Engineer: How does a small protein grip a row of exposed strands where greasy and aromatic side chains lie among charged ones? That is the problem posed by this site on an HTH LytTR-type domain-containing protein from Bacteroidota.

The target sequence is MNNNCPSHLSIGRKYFYFSQDIMYFEGSINYTFVHLQTGRKDIMAQTIGRVATKTDEGFVRISRKHLVNRQYIRVVHRDYVELLDKSILPIARRRRGNL

The starting design, a 79-residue minibinder, is QSSYFTINLYIDEDGDDYVFVLEYLENGEKPSREELVSIIREIRRKLKGYPRKFFKDFINMLRIVFGKEEIDAALAEAQ

Structure prediction before any mutation:
Amino acid sequence: MNNNCPSHLSIGRKYFYFSQDIMYFEGSINYTFVHLQTGRKDIMAQTIGRVATKTDEGFVRISRKHLVNRQYIRVVHRDYVELLDKSILPIARRRRGNL
Amino acid sequence: QSSYFTINLYIDEDGDDYVFVLEYLENGEKPSREELVSIIREIRRKLKGYPRKFFKDFINMLRIVFGKEEIDAALAEAQ
Repeated sequence: MNNNCPSHLSIGRKYFYFSQDIMYFEGSINYTFVHLQTGRKDIMAQTIGRVATKTDEGFVRISRKHLVNRQYIRVVHRDYVELLDKSILPIARRRRGNL
Repeated sequence: QSSYFTINLYIDEDGDDYVFVLEYLENGEKPSREELVSIIREIRRKLKGYPRKFFKDFINMLRIVFGKEEIDAALAEAQ
């Protein structure tokens, strides 16, 4: 069932996501894609590093490009994670300890 | 076919930060050249008086989503 209190991720003063709606973030140079559980993909004018500073321990950085919501990880393998939607995201060797 | 994107601009007038959000479904038909030119002209007009970085970021995000060559052609036409 849903959590008892929705968490928000504040991107700017007037824009928010509910954390439970986000499967993962994907960095693209100076911009960040937001992969939502509905299948929608947004892009924001913020770096993934800056986005990472706004998230809590519910999100894990698995590579320079990927910041992943732990709630959406189905299986952790040595070199990648598999998400609930069957997406495969690689784990950088320096980041394996974060999982 | 169908368009599967919307553009939401969230500009914080009082702060250093702003958020451009381009909401789209990846499997949709791309906007036409005419639609891109129209969107670019509208956003340029709306961003008059804001730092040039805002428009640059908007254009760069379009390049990432729809392809650099197509966006650069539309941008040139939108002059």

Analyst: Every structure and binding effect discussed here is computed, not measured. In the starting model, the binder's third strand pairs with target Lys41 and Ile43, its second strand touches target Arg13 and Tyr15, and its second helix covers target Tyr31, Phe33 and Ile43.

Engineer: What happens with Asp12 to Val, in the binder's second strand?

Analyst: Predicted binding is improved. The aspartate rested against target Arg13, whereas valine nestles against target Ile11, Gly12 and Tyr15. A branched, nonpolar side chain probably suits both the strand and this uncharged patch. Val12 joins the parent sequence, the best design so far, on which each round builds.

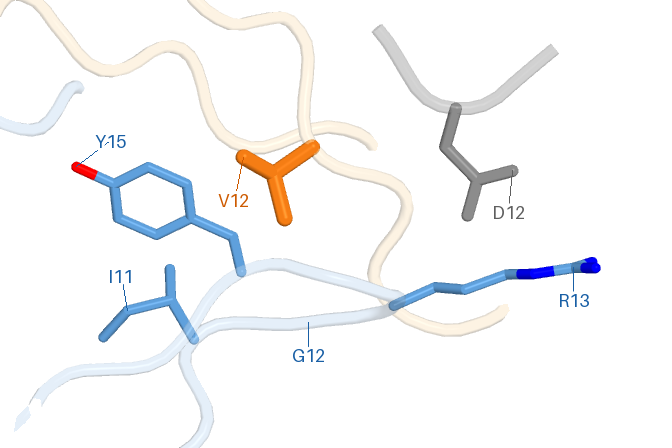
Asp12 to Val, with the old side chain gray, the new one orange, and target Ile11, Gly12, Arg13 and Tyr15 blue. In every panel, a dashed line is a polar contact in that particular model; the text goes by what most predictions agree on, which may be fewer bonds.

Engineer: And Val19 to Lys, Leu25 to Trp and Met61 to Leu?

Analyst: Predicted binding is sharply reduced, and no reliable complex emerges. In the parent, third-strand Val19 touches target Ile11 and Gln46, Leu25 touches target Arg40, and helical Met61 covers target Tyr31 and Ile43. Added charge, bulk or branching could each disturb that fit.

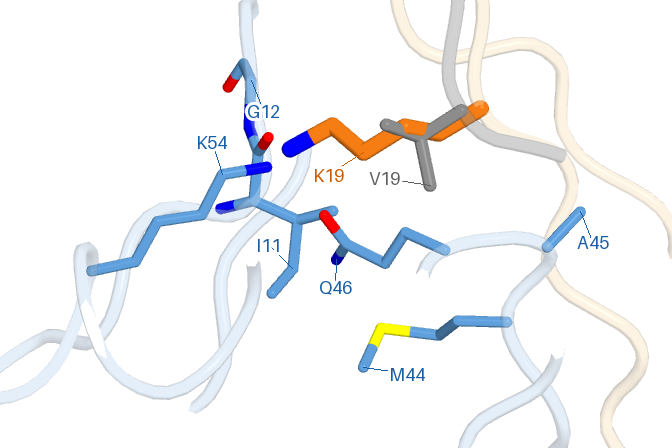
Val19 to Lys, near target Ile11, Gln46 and Lys54.

Engineer: How about Val12 to Asn, Val19 to Gly and Val21 to Thr?

Analyst: These are predicted to diminish binding greatly. Asn12 finds no stable contact and Gly19 only grazes the target, though third-strand Thr21 still meets target Tyr15 and Met44. The binder shifts, and its Asp14 loses salt bridges to target Arg50 and Lys54. Removing so much nonpolar surface is a plausible cause.

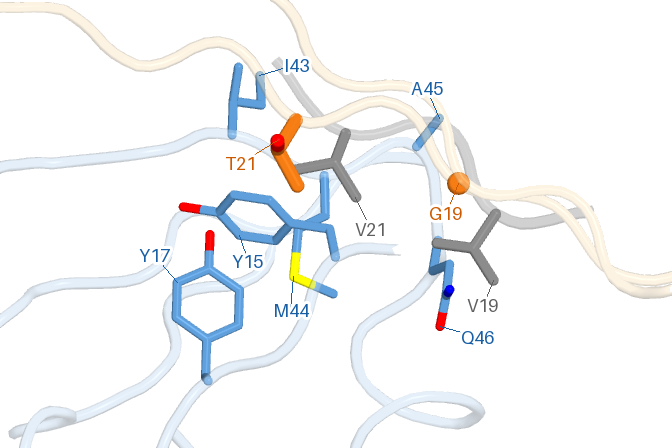
Val21 to Thr and Val19 to Gly, near target Tyr15, Met44 and Gln46.

Engineer: What of Val12 to Asn with Leu25 to Asn and Met61 to Phe?

Analyst: Predicted binding is again greatly reduced, with no dependable placement. Two nonpolar contacts turn polar, and a rigid ring replaces the flexible methionine over target Tyr31 and Ile43. Their effects cannot be separated.

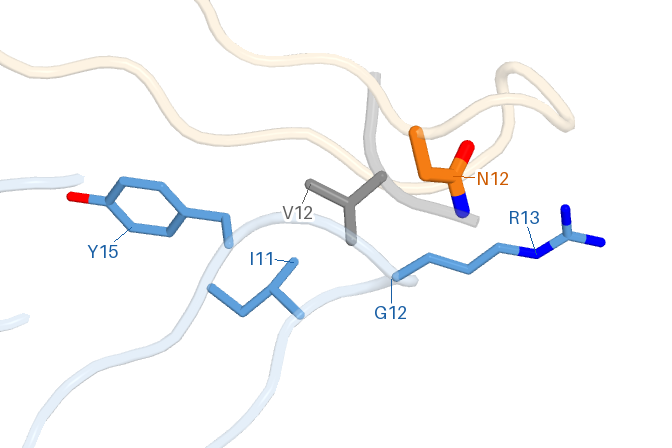
Val12 to Asn, beside target Ile11, Gly12, Arg13 and Tyr15.

Engineer: And Leu25 to Asp alone?

Analyst: It is predicted to diminish binding severely. Leucine lay against target Arg40, but aspartate makes no lasting contact despite its complementary charge. Binder Glu13 also loses its backbone hydrogen bond to target Arg13. In this parent, the leucine may help seat the strands.

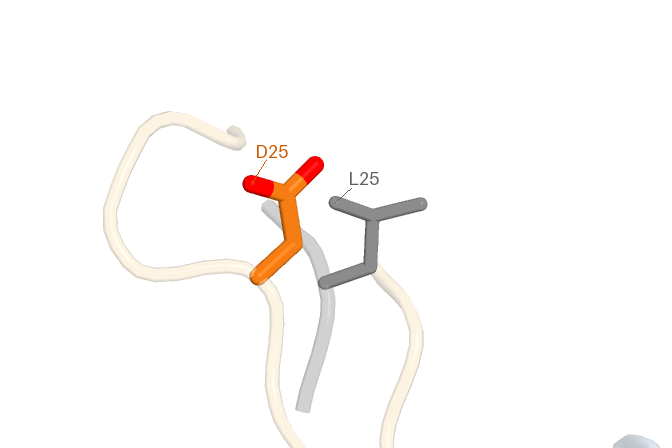
Leu25 to Asp, with no target residue close enough to be drawn.

Engineer: What about Asp14 to Lys, Phe20 to Tyr and Ile64 to Leu?

Analyst: Predicted binding is much reduced. Second-strand Asp14 paired with target Arg50 and Lys54, whereas lysine puts a positive charge near Lys54, probably causing repulsion. In the helix, Leu64 keeps target Tyr31 but loses Phe33 and Ile43. Third-strand Tyr20 preserves the contacts with target Ala45, although the binder shifts.

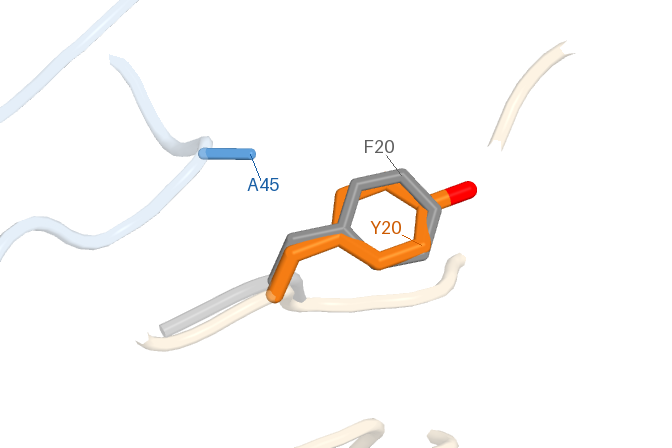
Phe20 to Tyr, beside target Ala45.

Engineer: How do Val21 to Thr, Tyr24 to Phe and Ala78 to Ile fare?

Analyst: Predicted binding is reduced by a wide margin. Thr21 keeps target Met44 but loses Tyr15, and binder Val12 slips off target Ile11 and Gly12. Third-strand Phe24 rests on target Lys41, while position 78, in the third helix, has no steady contact either way. The polar threonine is a suspect, though unproven.

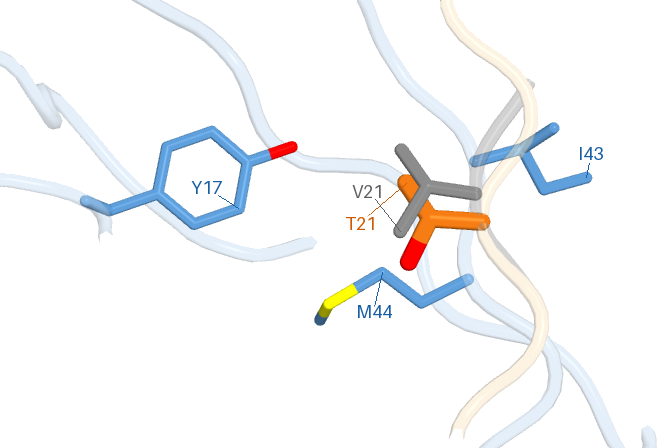
Val21 to Thr, near target Tyr17, Ile43 and Met44.

Engineer: And Phe20 to Tyr, Met61 to Trp and Val65 to Ile?

Analyst: They are predicted to diminish binding markedly. Tyr20 keeps target Ala45, Trp61 adds contact with it, and helical Ile65 settles onto target Ile43. However, binder Ile64 loses that isoleucine, and the Glu13 backbone bond disappears. Larger side chains may crowd their neighbors.

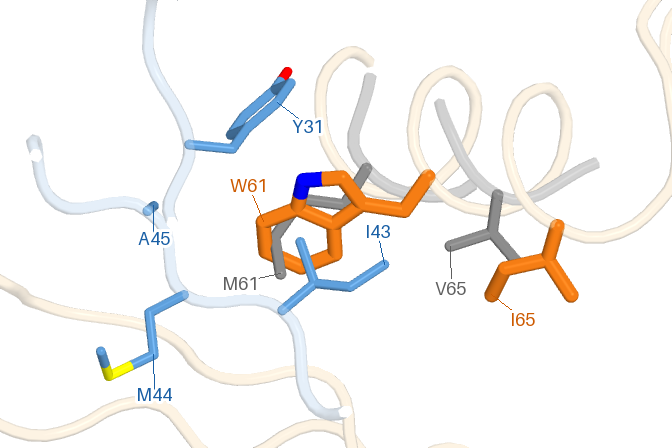
Met61 to Trp and Val65 to Ile, near target Tyr31, Ile43, Met44 and Ala45.

Engineer: What comes of Phe5 to Lys, Val12 to Asn and Phe20 to Pro?

Analyst: Predicted binding is heavily reduced, leaving no trustworthy complex. Loop residue Phe5 had no steady contact, and Phe20 lay on target Ala45. Asn12 has now appeared in three poor combinations, which suggests that its patch prefers a nonpolar partner.

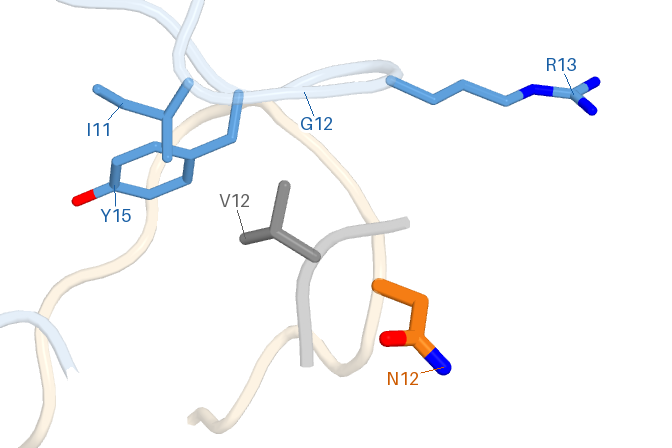
Val12 to Asn, near target Ile11, Gly12, Arg13 and Tyr15.

Engineer: And Tyr10 to Trp, Val19 to Ile and Leu25 to Gln?

Analyst: Predicted binding is reduced. Second-strand Trp10 keeps target Tyr15 and adds Lys14, but Ile19 holds only target Gln46, losing Ile11, and Gln25 just brushes target Arg40. The larger ring apparently does not offset those losses.

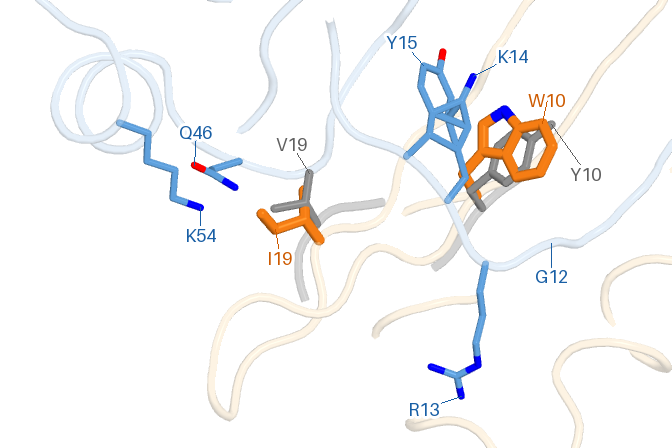
Val19 to Ile and Tyr10 to Trp, near target Lys14, Tyr15 and Gln46.

Engineer: What about Phe20 to Pro, Val21 to Ile and Leu25 to Asp?

Analyst: Together they are predicted to boost binding, and all three enter the parent sequence. Pro20 keeps the backbone bond to target Ala45, presumably through its carbonyl, since proline has no amide hydrogen. Ile21 keeps target Met44 and trades Tyr15 for Phe16 and Tyr17. The binder shifts, its Ile7 bonding to target His8 and its Val12 moving onto target Phe16. Asp25 still lacks a stable contact, so the new arrangement may simply tolerate a change that was costly alone.

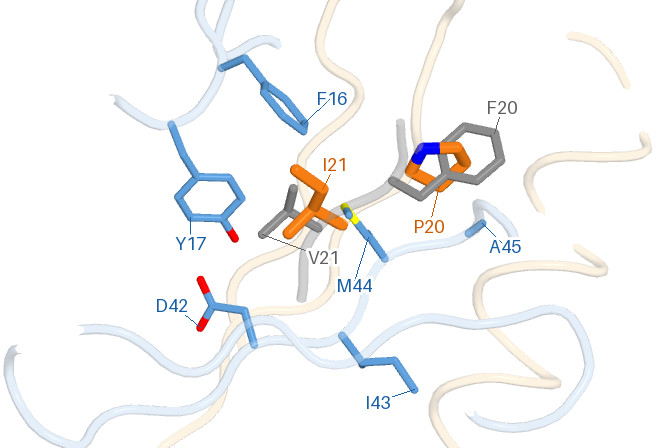
Val21 to Ile and Phe20 to Pro, near target Phe16, Tyr17, Met44 and Ala45.

Engineer: What does Glu23 to Ser do, in the third strand?

Analyst: Predicted binding is drastically reduced, with no credible placement. Glutamate formed a salt bridge with target Arg40, despite lying near the negative target Asp42. This parent may depend on that long, charged side chain.

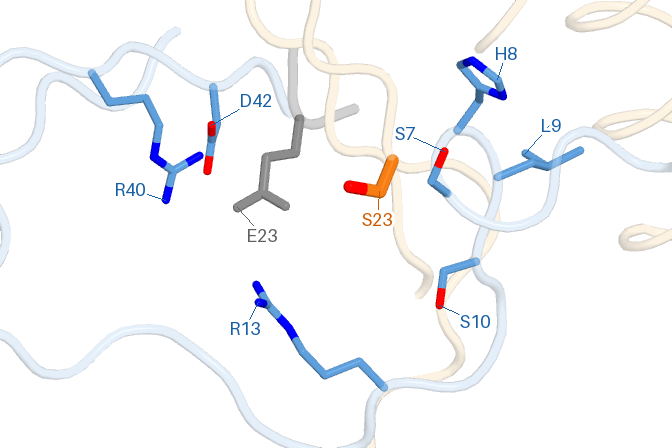
Glu23 to Ser, near target Arg40 and Asp42.

Engineer: And Ile7 to Asp, in the second strand?

Analyst: That is predicted to diminish binding. Isoleucine made backbone hydrogen bonds with target His8 and Leu9, and aspartate loses both. Its weaker preference for strands may loosen the pairing.

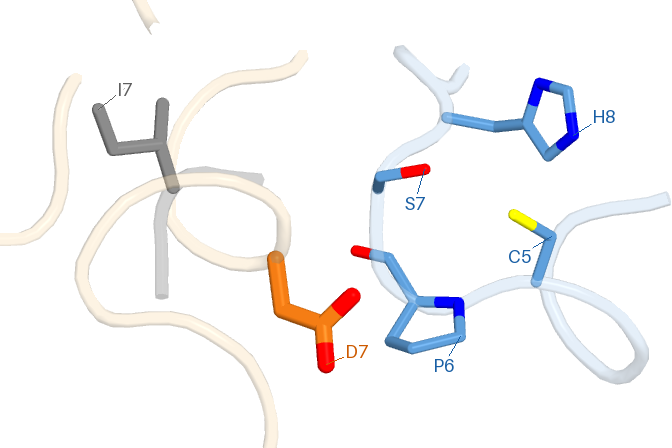
Ile7 to Asp, near target Pro6, Ser7 and His8.

Engineer: How does Glu23 to Thr compare?

Analyst: Predicted binding is far below the parent's, and the complex is uncertain. Threonine suits strands but, like serine, cannot replace the salt bridge to target Arg40.

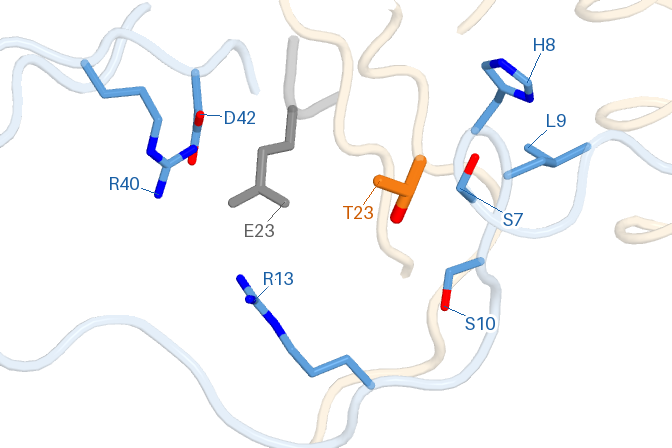
Glu23 to Thr, near target Arg40 and Asp42.

Engineer: What about Thr6 to Gly, Asn8 to Arg and Glu23 to Ser?

Analyst: Predicted binding is improved, and all three carry forward. Positions 6 and 8 previously only skimmed the target. Now the backbone of loop residue Gly6 bonds to target Arg40, and second-strand Arg8 lies against it despite their like charges. Ser23 hydrogen-bonds to target Arg40 and Asp42, without glutamate's charge conflict. The binder shifts, regaining contacts with target Gly12, Arg13 and Tyr15. Serine seems to need its new companions, perhaps because they help hold Arg40.

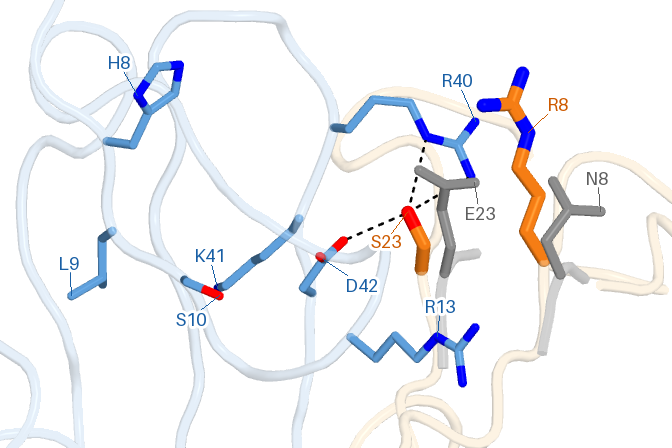
Glu23 to Ser and Asn8 to Arg, near target Arg40 and Asp42.

Engineer: And Tyr10 to Phe, Ile21 to Val and Leu22 to Phe?

Analyst: Predicted binding is reduced. Phe10 still touches target Tyr15, and third-strand Phe22 keeps the backbone bond and packing with target Ile43. The shorter Val21 retains target Asp42 and Met44 but no longer reaches Tyr15, which may explain the decline.

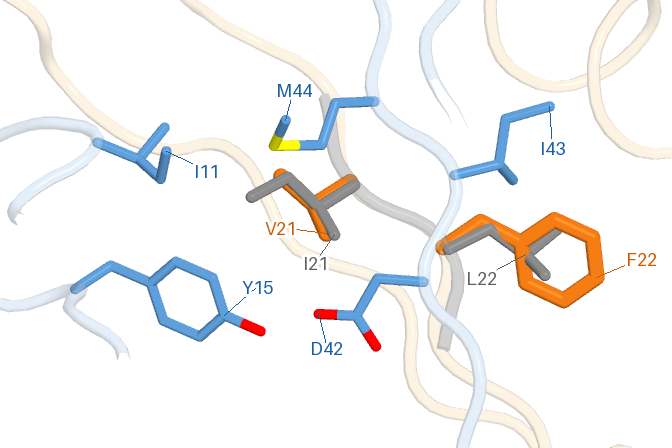
Ile21 to Val and Leu22 to Phe, near target Tyr15, Ile43 and Met44.

Engineer: What of Tyr24 to Phe alone?

Analyst: Predicted binding is essentially unchanged, so the parent keeps tyrosine. Both residues bond through the backbone to target Lys41 and rest against it, and phenylalanine adds target Phe33. The hydroxyl looks dispensable.

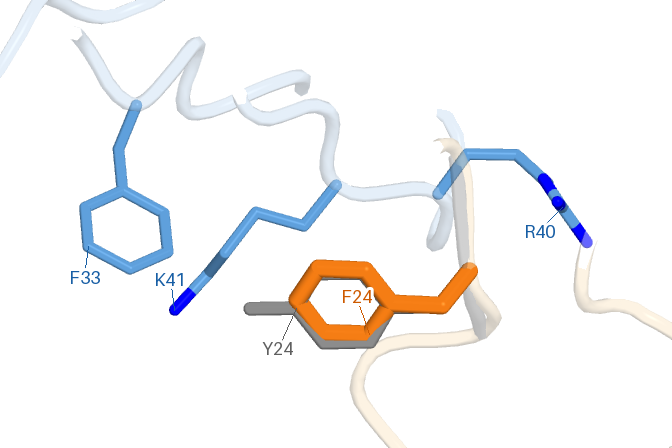
Tyr24 to Phe, near target Phe33, Arg40 and Lys41.

Engineer: And Pro20 to Arg, Leu22 to Phe and Asp25 to Phe?

Analyst: Predicted binding stays about level, and the parent stands. Arg20 and Phe22 preserve the backbone bonds to target Ala45 and Ile43, which may explain their tolerance. Phe25 lies on target Arg40, which aspartate hardly reached, but binder Met61 loses target Met44.

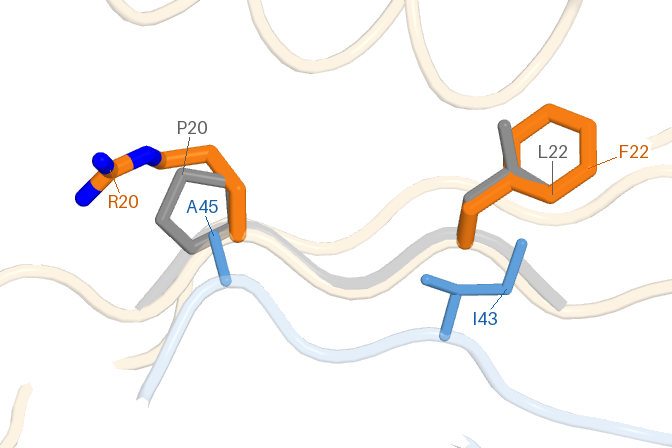
Pro20 to Arg and Leu22 to Phe, beside target Ile43 and Ala45.

Engineer: How about Val19 to Leu, Leu22 to Tyr and Glu26 to Asp?

Analyst: These are predicted to diminish binding steeply, giving no reliable complex. In the parent, Val19 touches target Gln46, Leu22 covers target Ile43, and loop residue Glu26 forms a salt bridge with target Lys41. A shorter acid or a buried hydroxyl could be costly, but the cause is unresolved.

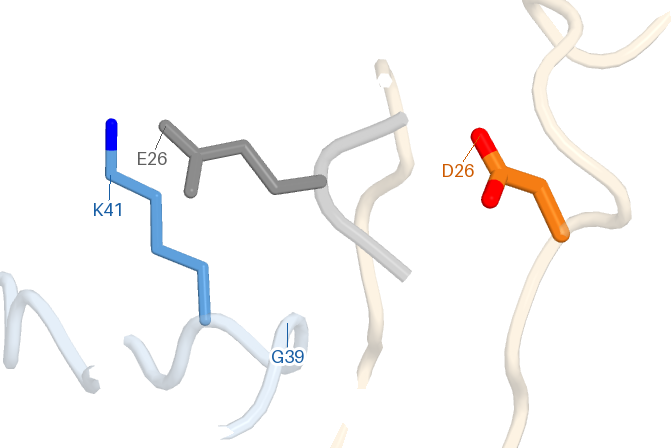
Glu26 to Asp, near target Gly39 and Lys41.

Engineer: Which design is best overall?

Analyst: The one carrying Gly6, Arg8, Val12, Pro20, Ile21, Ser23 and Asp25. Its predicted binding is greatly improved over the start, and its interface is modelled with confidence.

Its sequence is QSSYFGIRLYIVEDGDDYVPILSYDENGEKPSREELVSIIREIRRKLKGYPRKFFKDFINMLRIVFGKEEIDAALAEAQ

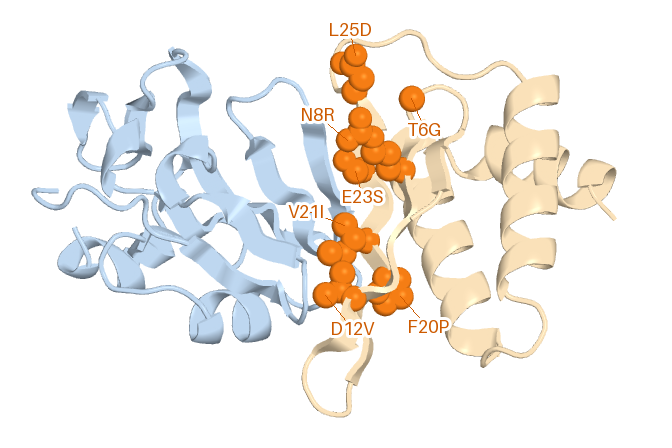
The final complex, with the target pale blue, the binder pale orange and side chains that differ from the start as orange spheres.

Engineer: So what does this target want from a binder?

Analyst: The predictions favor a strand whose positions 20, 22 and 24 pair through the backbone with target Ala45, Ile43 and Lys41, with some freedom in their side chains. They favor branched, nonpolar Val12 and Ile21 around target Tyr15. On the helix, the best design retains polar Asp57 and Asn60 against target Tyr31, with nonpolar Met61, Ile64 and Val65 over target Ile43. Acids at binder positions 14 and 26 meet target Lys54 and Lys41.

Around target Arg40, the predictions favor Ser23 together with Gly6 and Arg8, and otherwise Glu23. They disfavor Asp7 and, though only from combined changes, Asn12, Lys14, Thr21 and replacements for Val19 or Met61. Positions 23 and 25 show that a change disfavored alone can belong to a favored combination.